A leucine flanked by two arginines stood out in the loop that the starting nanobody faced on its target, catechol 2,3-dioxygenase from Pseudomonadota. All structures and binding outcomes here came from prediction, and none from measurement.

Target sequence: MFAHVQIGASDLRRMCVFYDRVLVHFGLERAAPLDAAGPAGIIWRVPARRWPQFVIGAPFDGGEATVGHGTQVSFLAAERPVVDAAWRAAMLNGGVDQGQPGLRLRYAPDFYAAYCLDPEGHKLCFVHTREVLG

Starting nanobody: QVQLVESGGRLVQTGGSLRLSCAASGDTSRIEFMGWFRQAPGKEREFVAAISSDGGIIYYADSVAGRFTISRDNAKNTVALQMNSLKPEDTAIYYCAAEVPLRGDYVEQYWGQGTQVTVSS

Backbone model:
């Protein structure tokens, strides 16, 4: 069970707009602003729940954020239309298509998924399947 | 390009058996999965069964598990669906499907034209 996942961002404003528009489809909302004493960062989580969190932030050393080659963050959708809506939101807000919504029988008979890059090139998957609910 | 042709749909009585067949032609070497979906009037197309090209992975929907058996004849690029203990709720158009992986996470799905199965009381 993941407590949180964090990725680096260089353009927090653009990335924040993207993730606000996408993550709402998964019931994740942006948390209140972080304390001024810490590095800049933005948290999404289910309202009234502290965990789990999806986090973006500037690298601590002040350098440019990088994309980890071969990494992927996948968000579990409650139903197939959520996959479609999230993928469409990603396309409308600076994402790049990496695999349109549809079945992927390689993984499960009901594995309905879509893939994209976020505006800084991090790979995402939006997936509905009863076999991944666990 | 892949073409799929179903056969075997007909009228049967409750409790009866029926065997569907699907022949694949064209560029079949890249098919990763073949299987069956069905669609009853006014409902969405639903998964029934699938089998991988090497036969090592077989899936069934819960509603048909124990009654239906999918099998594959790779020499003829065909899959069959043996349907036993048929119920009126199995009435639907049955579609053969094939899934071909593409570069990245894209896939192509191919569909047959469908074959009608009707299970009467």
């Amino acid at each position: 069970m993941f407590a949180h996942v964090q990725i680096g961002a260089s353009d927090l404003r653009r990335m924040c707009v993207f993730y606000d528009r996408v993550l709402v489809h998964f019931g994740l909302e942006r948390a209140a602003p972080l304390d001024a004493a810490g590095p800049a960062g933005i948290i999404w989580r289910v309202p009234a729940r502290r965990w789990p969190q999806f986090v973006i932030g500037a690298p601590f050393d002040g350098g440019e954020a990088t994309v980890g080659h071969g990494t992927q963050v996948s968000f579990l959708a409650a139903e197939r239309p959520v996959v479609d809506a999230a993928w469409r939101a990603a396309m409308l807000n600076g994402g790049v298509d990496q695999g349109q919504p549809g079945l992927r029988l390689r993984y499960a008979p009901d594995f309905y998924a879509a893939y994209c890059l976020d505006p800084e090139g991090h790979k995402l998957c939006f997936v509905h399947t009863r076999e991944v609910l666990g | 390009q892949v073409q799929l042709v179903e056969s075997g749909g007909r009228l049967v009585q409750t409790g009866g058996s029926l065997r569907l067949s699907c022949a694949a032609s064209g560029d079949t070497s890249r098919i990763e999965f073949m299987g069956w979906f069905r669609q009853a009037p006014g409902k969405e197309r639903e998964f029934v069964a699938a089998i991988s090209s090497d036969g090592g992975i077989i899936y069934y929907a819960d509603s048909v598990a124990g009654r239906f058996t999918i099998s594959r004849d790779n020499a003829k690029n065909t899959v069959a669906l043996q349907m036993n203990s048929l119920k009126p709720e199995d009435t639907a158009i049955y579609y053969c499907a094939a899934e071909v992986p593409l570069r990245g996470d894209y896939v192509e799905q191919y569909w047959g034209q469908g074959t009608q199965v009707t299970v009467s009381s």

Numbering ran sequentially along each chain, not by an antibody scheme. That leucine, Leu105, belonged to a target loop segment spanning Leu103 to Pro109. The binder's CDR3 also reached strand residues of the target: Asp97 to Gly99, Tyr115 and Lys123. Each candidate was compared with its parent, the best design up to that point.

## Candidate 1: position 59

The binder received tryptophan in place of Tyr59, a CDR2 residue that had rested against target Ala108 and Pro109. With this replacement, recognition of the target was predicted to improve, and Trp59 was carried forward.

Trp59 kept those neighbours and hydrogen-bonded to the target's Leu105 backbone, although binder Glu32 lost its packing against target Arg106. The larger ring may have fitted this loop more snugly.

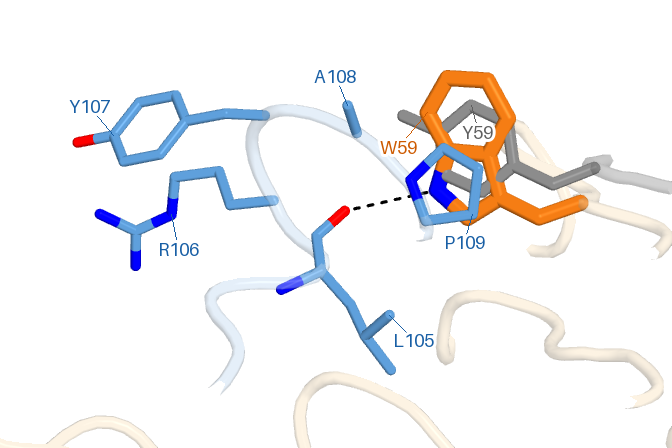
Tryptophan (orange) in place of Tyr59 (gray), with target Leu105 through Pro109 in blue. In every panel, a dashed line is a polar contact in that particular model; some don't hold up in repeat predictions, and the text doesn't count them.

## Candidate 2: position 33

Leucine went in place of CDR1's Phe33, which had lain against target Leu105 and Arg106. This variant was computed to bind far less favorably than the parent and was dropped.

No reliable pose emerged. Leucine preserved hydrophobicity, so the ring's broad, flat face was probably what mattered.

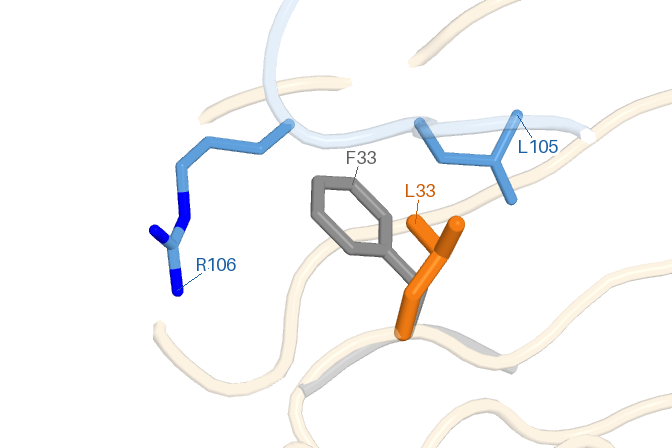
Leucine in place of Phe33, laid onto the parent's pose beside target Leu105 and Arg106.

## Candidate 3: position 33

Lysine in place of Phe33 removed the same ring from target Leu105 and Arg106. Set against the parent, the variant was predicted to bind far more weakly, so Phe33 stayed.

This binder could not be placed with confidence either. Besides lacking the ring, lysine would presumably have brought positive charge near the target's arginines.

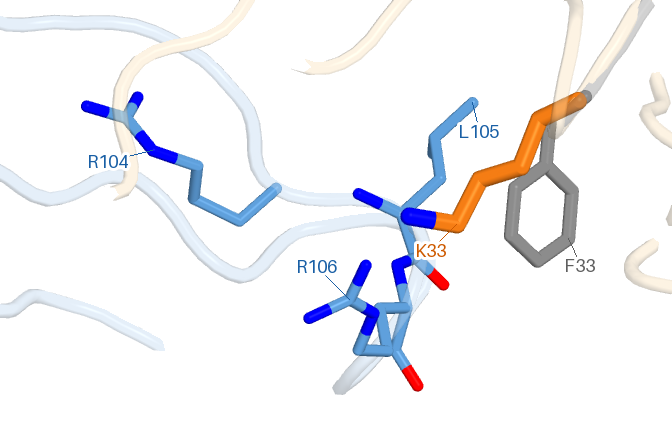
Lysine in place of Phe33, laid onto the parent's pose near target Arg104, Leu105 and Arg106.

## Candidate 4: position 107

CDR3 took glutamine in place of Val107, which had leaned on target Arg104. The resulting complex was expected to be about as stable as before, and the parent was kept.

Gln107 still met that arginine and added a hydrogen bond to the target's Leu103 backbone, while binder Glu99 lost its bond to the target's Leu105 backbone. Gain and loss may have cancelled.

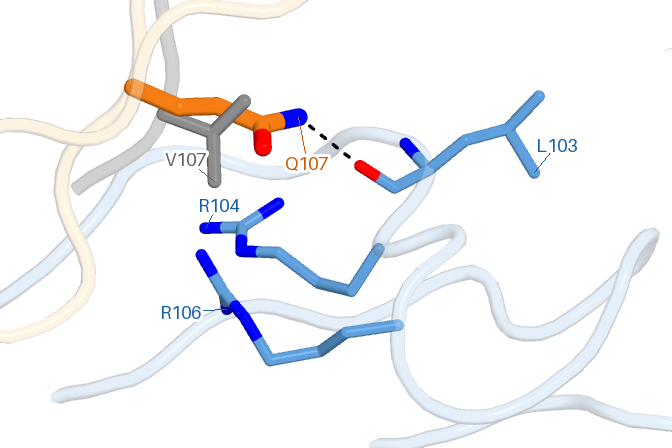
Glutamine in place of Val107, with target Leu103, Arg104 and Arg106.

## Candidate 5: position 106

Histidine went in place of CDR3's Tyr106, which had covered target Asp97 to Gly99 and hydrogen-bonded to the Asp97 backbone. Predicted recognition improved, and this candidate became the parent.

His106 touched target Gln98 and Gly99 but no longer Asp97. Those contacts did not explain the gain, though a smaller ring perhaps sat more easily against the strand.

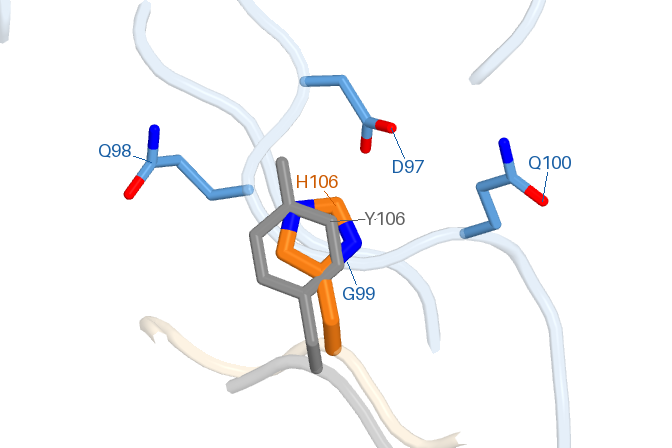
Histidine in place of Tyr106, with target Asp97 through Gln100.

## Candidate 6: position 105

Threonine stood in place of CDR3's Asp105. The aspartate had formed a salt bridge with target Lys123, touched target Tyr115, and bonded through its backbone to target Gln98 and Arg104. In simulation, the variant was predicted to bind less favorably than the parent, and it was set aside.

Thr105 kept all these partners, but offered the lysine a hydrogen bond instead of a salt bridge. Losing the charge was the likely cost.

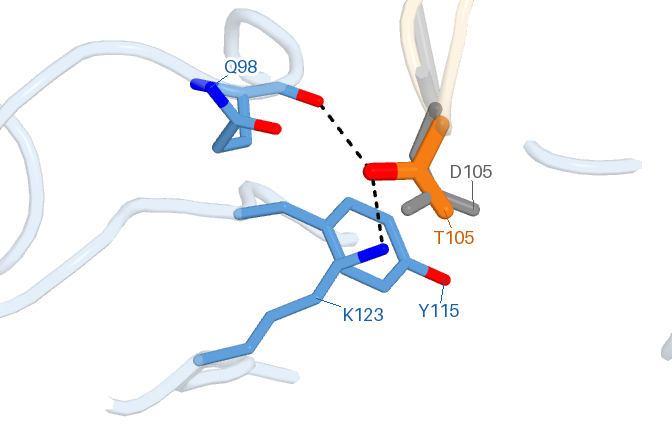
Threonine in place of Asp105, with target Gln98, Tyr115 and Lys123.

## Candidate 7: positions 99, 104 and 105

CDR3 received glutamine in place of Glu99, tyrosine in place of Gly104 and glutamate in place of Asp105. The old residues had, respectively, touched target Leu105, grazed target Gln98 and paired with target Lys123. Against the parent, the variant was computed to bind far more tightly, and all three replacements were carried forward.

Gln99 hydrogen-bonded to the target backbone at Leu103 and Leu105, and Tyr104 settled against target Gln98. Glu105 kept the aspartate's interactions while also packing against target Lys123. Each plausibly helped, but none was tested alone.

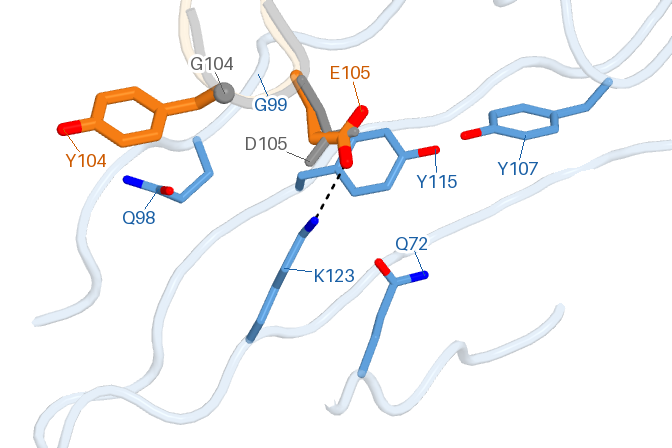
Glutamate in place of Asp105 and tyrosine in place of Gly104, near target Gln98, Tyr115 and Lys123.

## Candidate 8: positions 32, 104 and 105

This candidate had alanine in place of CDR1's Glu32, serine in place of Tyr104 and isoleucine in place of Glu105. The glutamates had formed salt bridges with target Arg106 and Lys123, and the tyrosine had covered target Gln98. With these replacements, the complex was expected to be far less stable, and the parent stood.

The binder adopted a different pose. Ala32 had no lasting contact, Ser104 brushed target Phe60, and Ile105 bonded backbone to backbone with target Ala40. Losing the charge pairs may have unseated it, though no single replacement could be blamed.

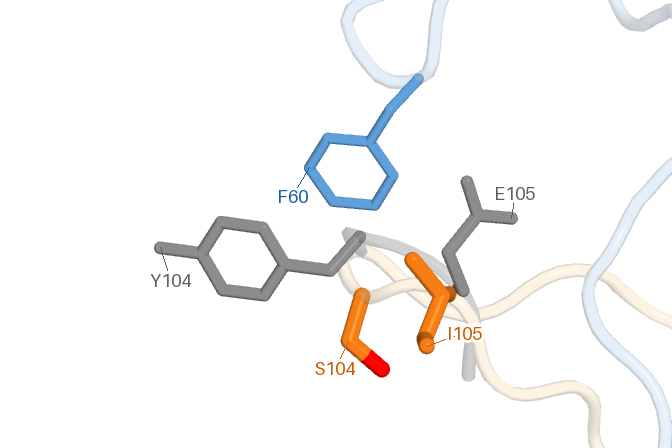
Isoleucine in place of Glu105 and serine in place of Tyr104, with target Phe60 and the parent laid onto the new pose.

## Candidate 9: position 107

Arginine went in place of Val107, the binder's neighbour to target Arg104. Recognition was predicted to deteriorate, so valine remained.

Arg107 still lay against the target's arginine, bringing like charges together, and binder Gln99 lost its packing with target Leu105. Since neutral glutamine had been tolerated here, repulsion seemed the likely cause.

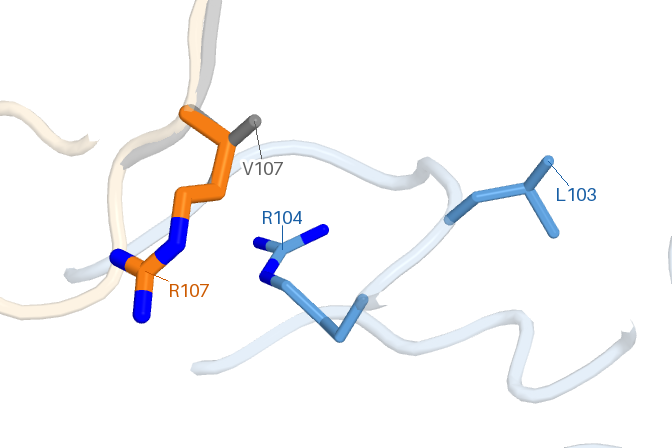
Arginine in place of Val107, with target Leu103 and Arg104.

## Candidate 10: position 105

The binder took tryptophan in place of Glu105, which had touched target Tyr115 and paired with target Lys123. The variant's modelled binding was less favorable than the parent's, and it was not kept.

Trp105 preserved the backbone hydrogen bonds and pressed against target Gln98, Tyr115 and Lys123, but the salt bridge was gone. As with threonine, contact apparently could not substitute for charge.

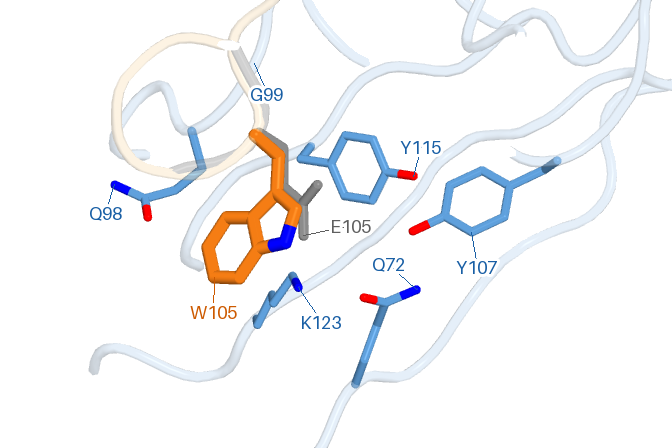
Tryptophan in place of Glu105, near target Gln98, Tyr115 and Lys123.

## Candidate 11: position 50

Threonine went in place of CDR2's Ala50, which had only skimmed target Leu105. Compared with the parent, predicted binding was weaker, and alanine was retained.

Thr50 made similarly faint contact, leaving the result unexplained. Its branched side chain might have crowded nearby binder residues.

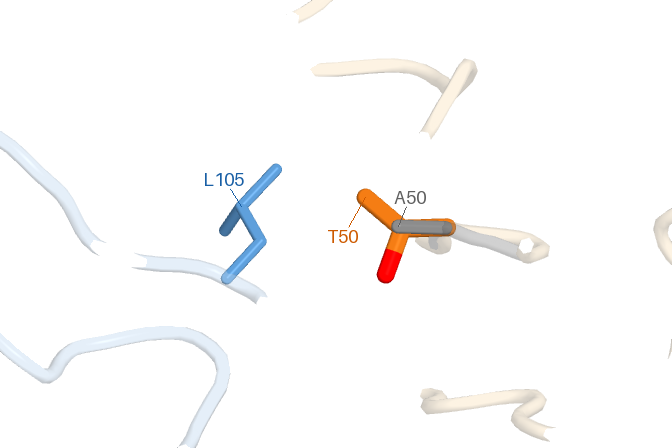
Threonine in place of Ala50, beside target Leu105.

## Candidate 12: position 104

CDR3 received histidine in place of Tyr104, whose ring had rested on target Gln98. The complex was expected to be about as stable as before, so the parent was unchanged.

His104 stayed against that glutamine and also hydrogen-bonded to it. Either ring seemed adequate, with no evident benefit from the added bond.

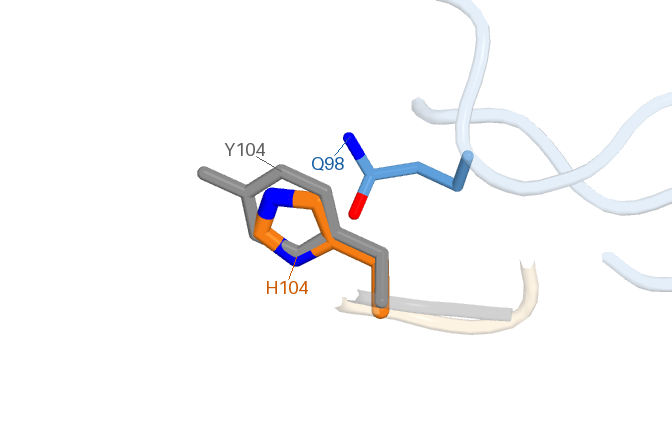
Histidine in place of Tyr104, beside target Gln98.

## Candidate 13: positions 59, 104 and 105

The binder had tyrosine in place of Trp59, glycine in place of Tyr104 and aspartate in place of Glu105. The outgoing residues had engaged, respectively, the target's Leu105 loop, its Gln98, and its Tyr115 and Lys123. Predicted recognition deteriorated, and the parent was kept.

Tyr59 now matched the tryptophan's contacts, including the hydrogen bond to the target's Leu105 backbone, so that bond did not require tryptophan. Gly104 scarcely reached target Gln98, and Asp105 kept the salt bridge with target Lys123 but not the packing. Sparser packing may have accounted for the combined loss.

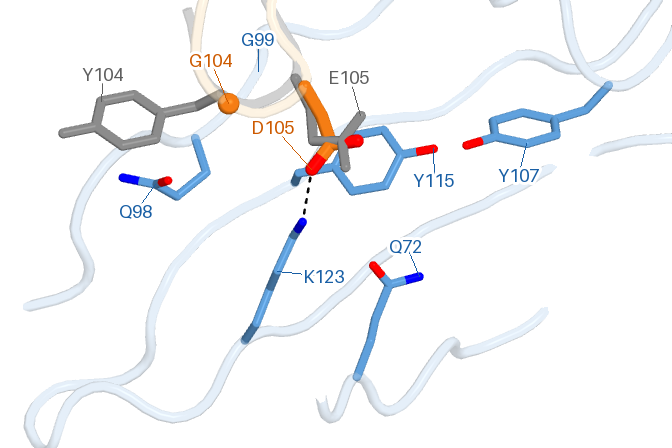
Aspartate in place of Glu105 and glycine in place of Tyr104, near target Gln98, Tyr115 and Lys123.

## Candidate 14: positions 59, 105 and 106

Tyrosine in place of Trp59 and aspartate in place of Glu105 were now joined by serine in place of His106, which had lain against target Gln98 and Gly99. This variant was computed to bind less favorably than the parent and was dropped.

Tyr59 and Asp105 behaved as in the preceding candidate. Ser106 bonded backbone to backbone with target Gln98 but lacked the ring's packing. Smaller side chains probably filled the interface less well, though their effects could not be separated.

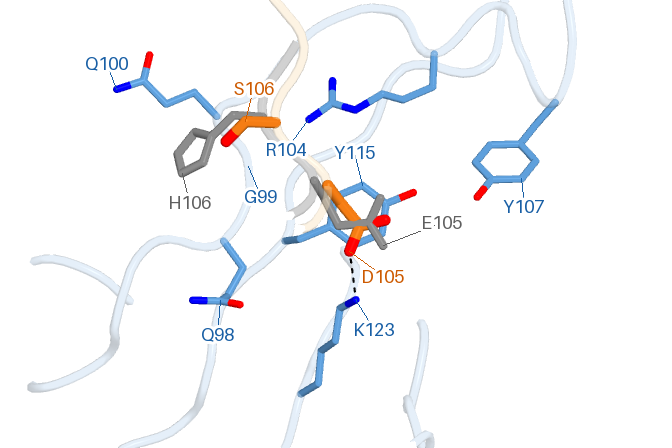
Aspartate in place of Glu105 and serine in place of His106, near target Gln98, Gly99, Tyr115 and Lys123.

## Candidate 15: positions 33, 57 and 105

The binder received tryptophan in place of Phe33, leucine in place of CDR2's Ile57 and proline in place of Glu105. Phe33 had covered target Leu105 and Arg106, Ile57 had grazed that arginine, and Glu105 had bonded to target Gln98, Arg104 and Lys123. The complex was predicted to be far less stable, and the parent remained.

There was no dependable pose to inspect. Tryptophan may have been too bulky, and proline lacked both a charge and a backbone NH, but the individual contributions were unresolved.

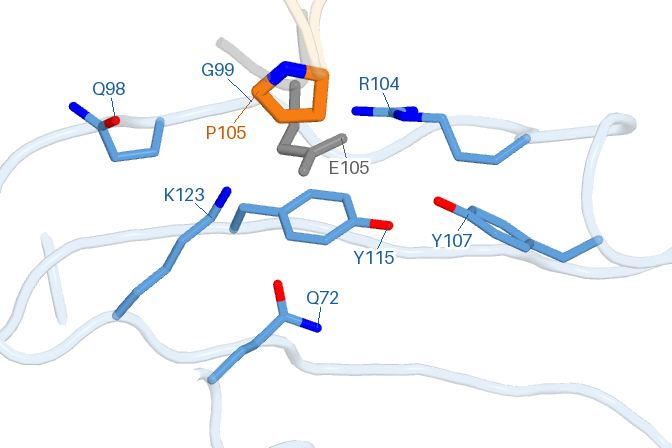
Proline in place of Glu105, with target Gln98, Arg104, Tyr115 and Lys123.

## What the predictions favored

Candidate 7 was the best design overall, differing from the start by Trp59, Gln99, Tyr104, Glu105 and His106. Its predicted binding was far better than the starting nanobody's, with moderate confidence in the modelled interface.

Final sequence: QVQLVESGGRLVQTGGSLRLSCAASGDTSRIEFMGWFRQAPGKEREFVAAISSDGGIIWYADSVAGRFTISRDNAKNTVALQMNSLKPEDTAIYYCAAQVPLRYEHVEQYWGQGTQVTVSS

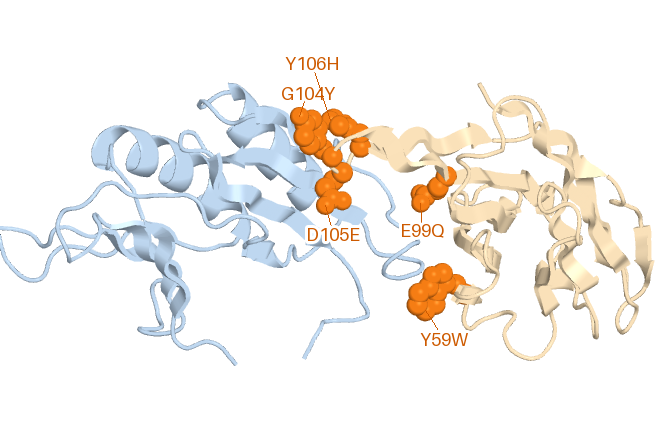
The final complex, with the target pale blue, the binder pale orange and the side chains that differ from the start as orange spheres.

Against the target's Leu103 to Pro109 loop, the predictions favored an aromatic binder surface, with phenylalanine at 33 and tryptophan at 59. Framework Phe37 and Phe47 also touched this loop but were never varied. Binder Glu32 paired with target Arg106 and binder Gln99 bonded to the loop's backbone, although neither was tested alone.

Along the target's strands, the predictions favored an acid at binder position 105 to meet target Lys123, with glutamate in the best combination. Beside it they preferred histidine over tyrosine at 106 and accepted either ring at 104, while neutral valine or glutamine served at 107. The binder changes to avoid were removing the ring at 33, neutralizing 105, enlarging Ala50 to threonine, and placing a positive charge at 107 next to target Arg104.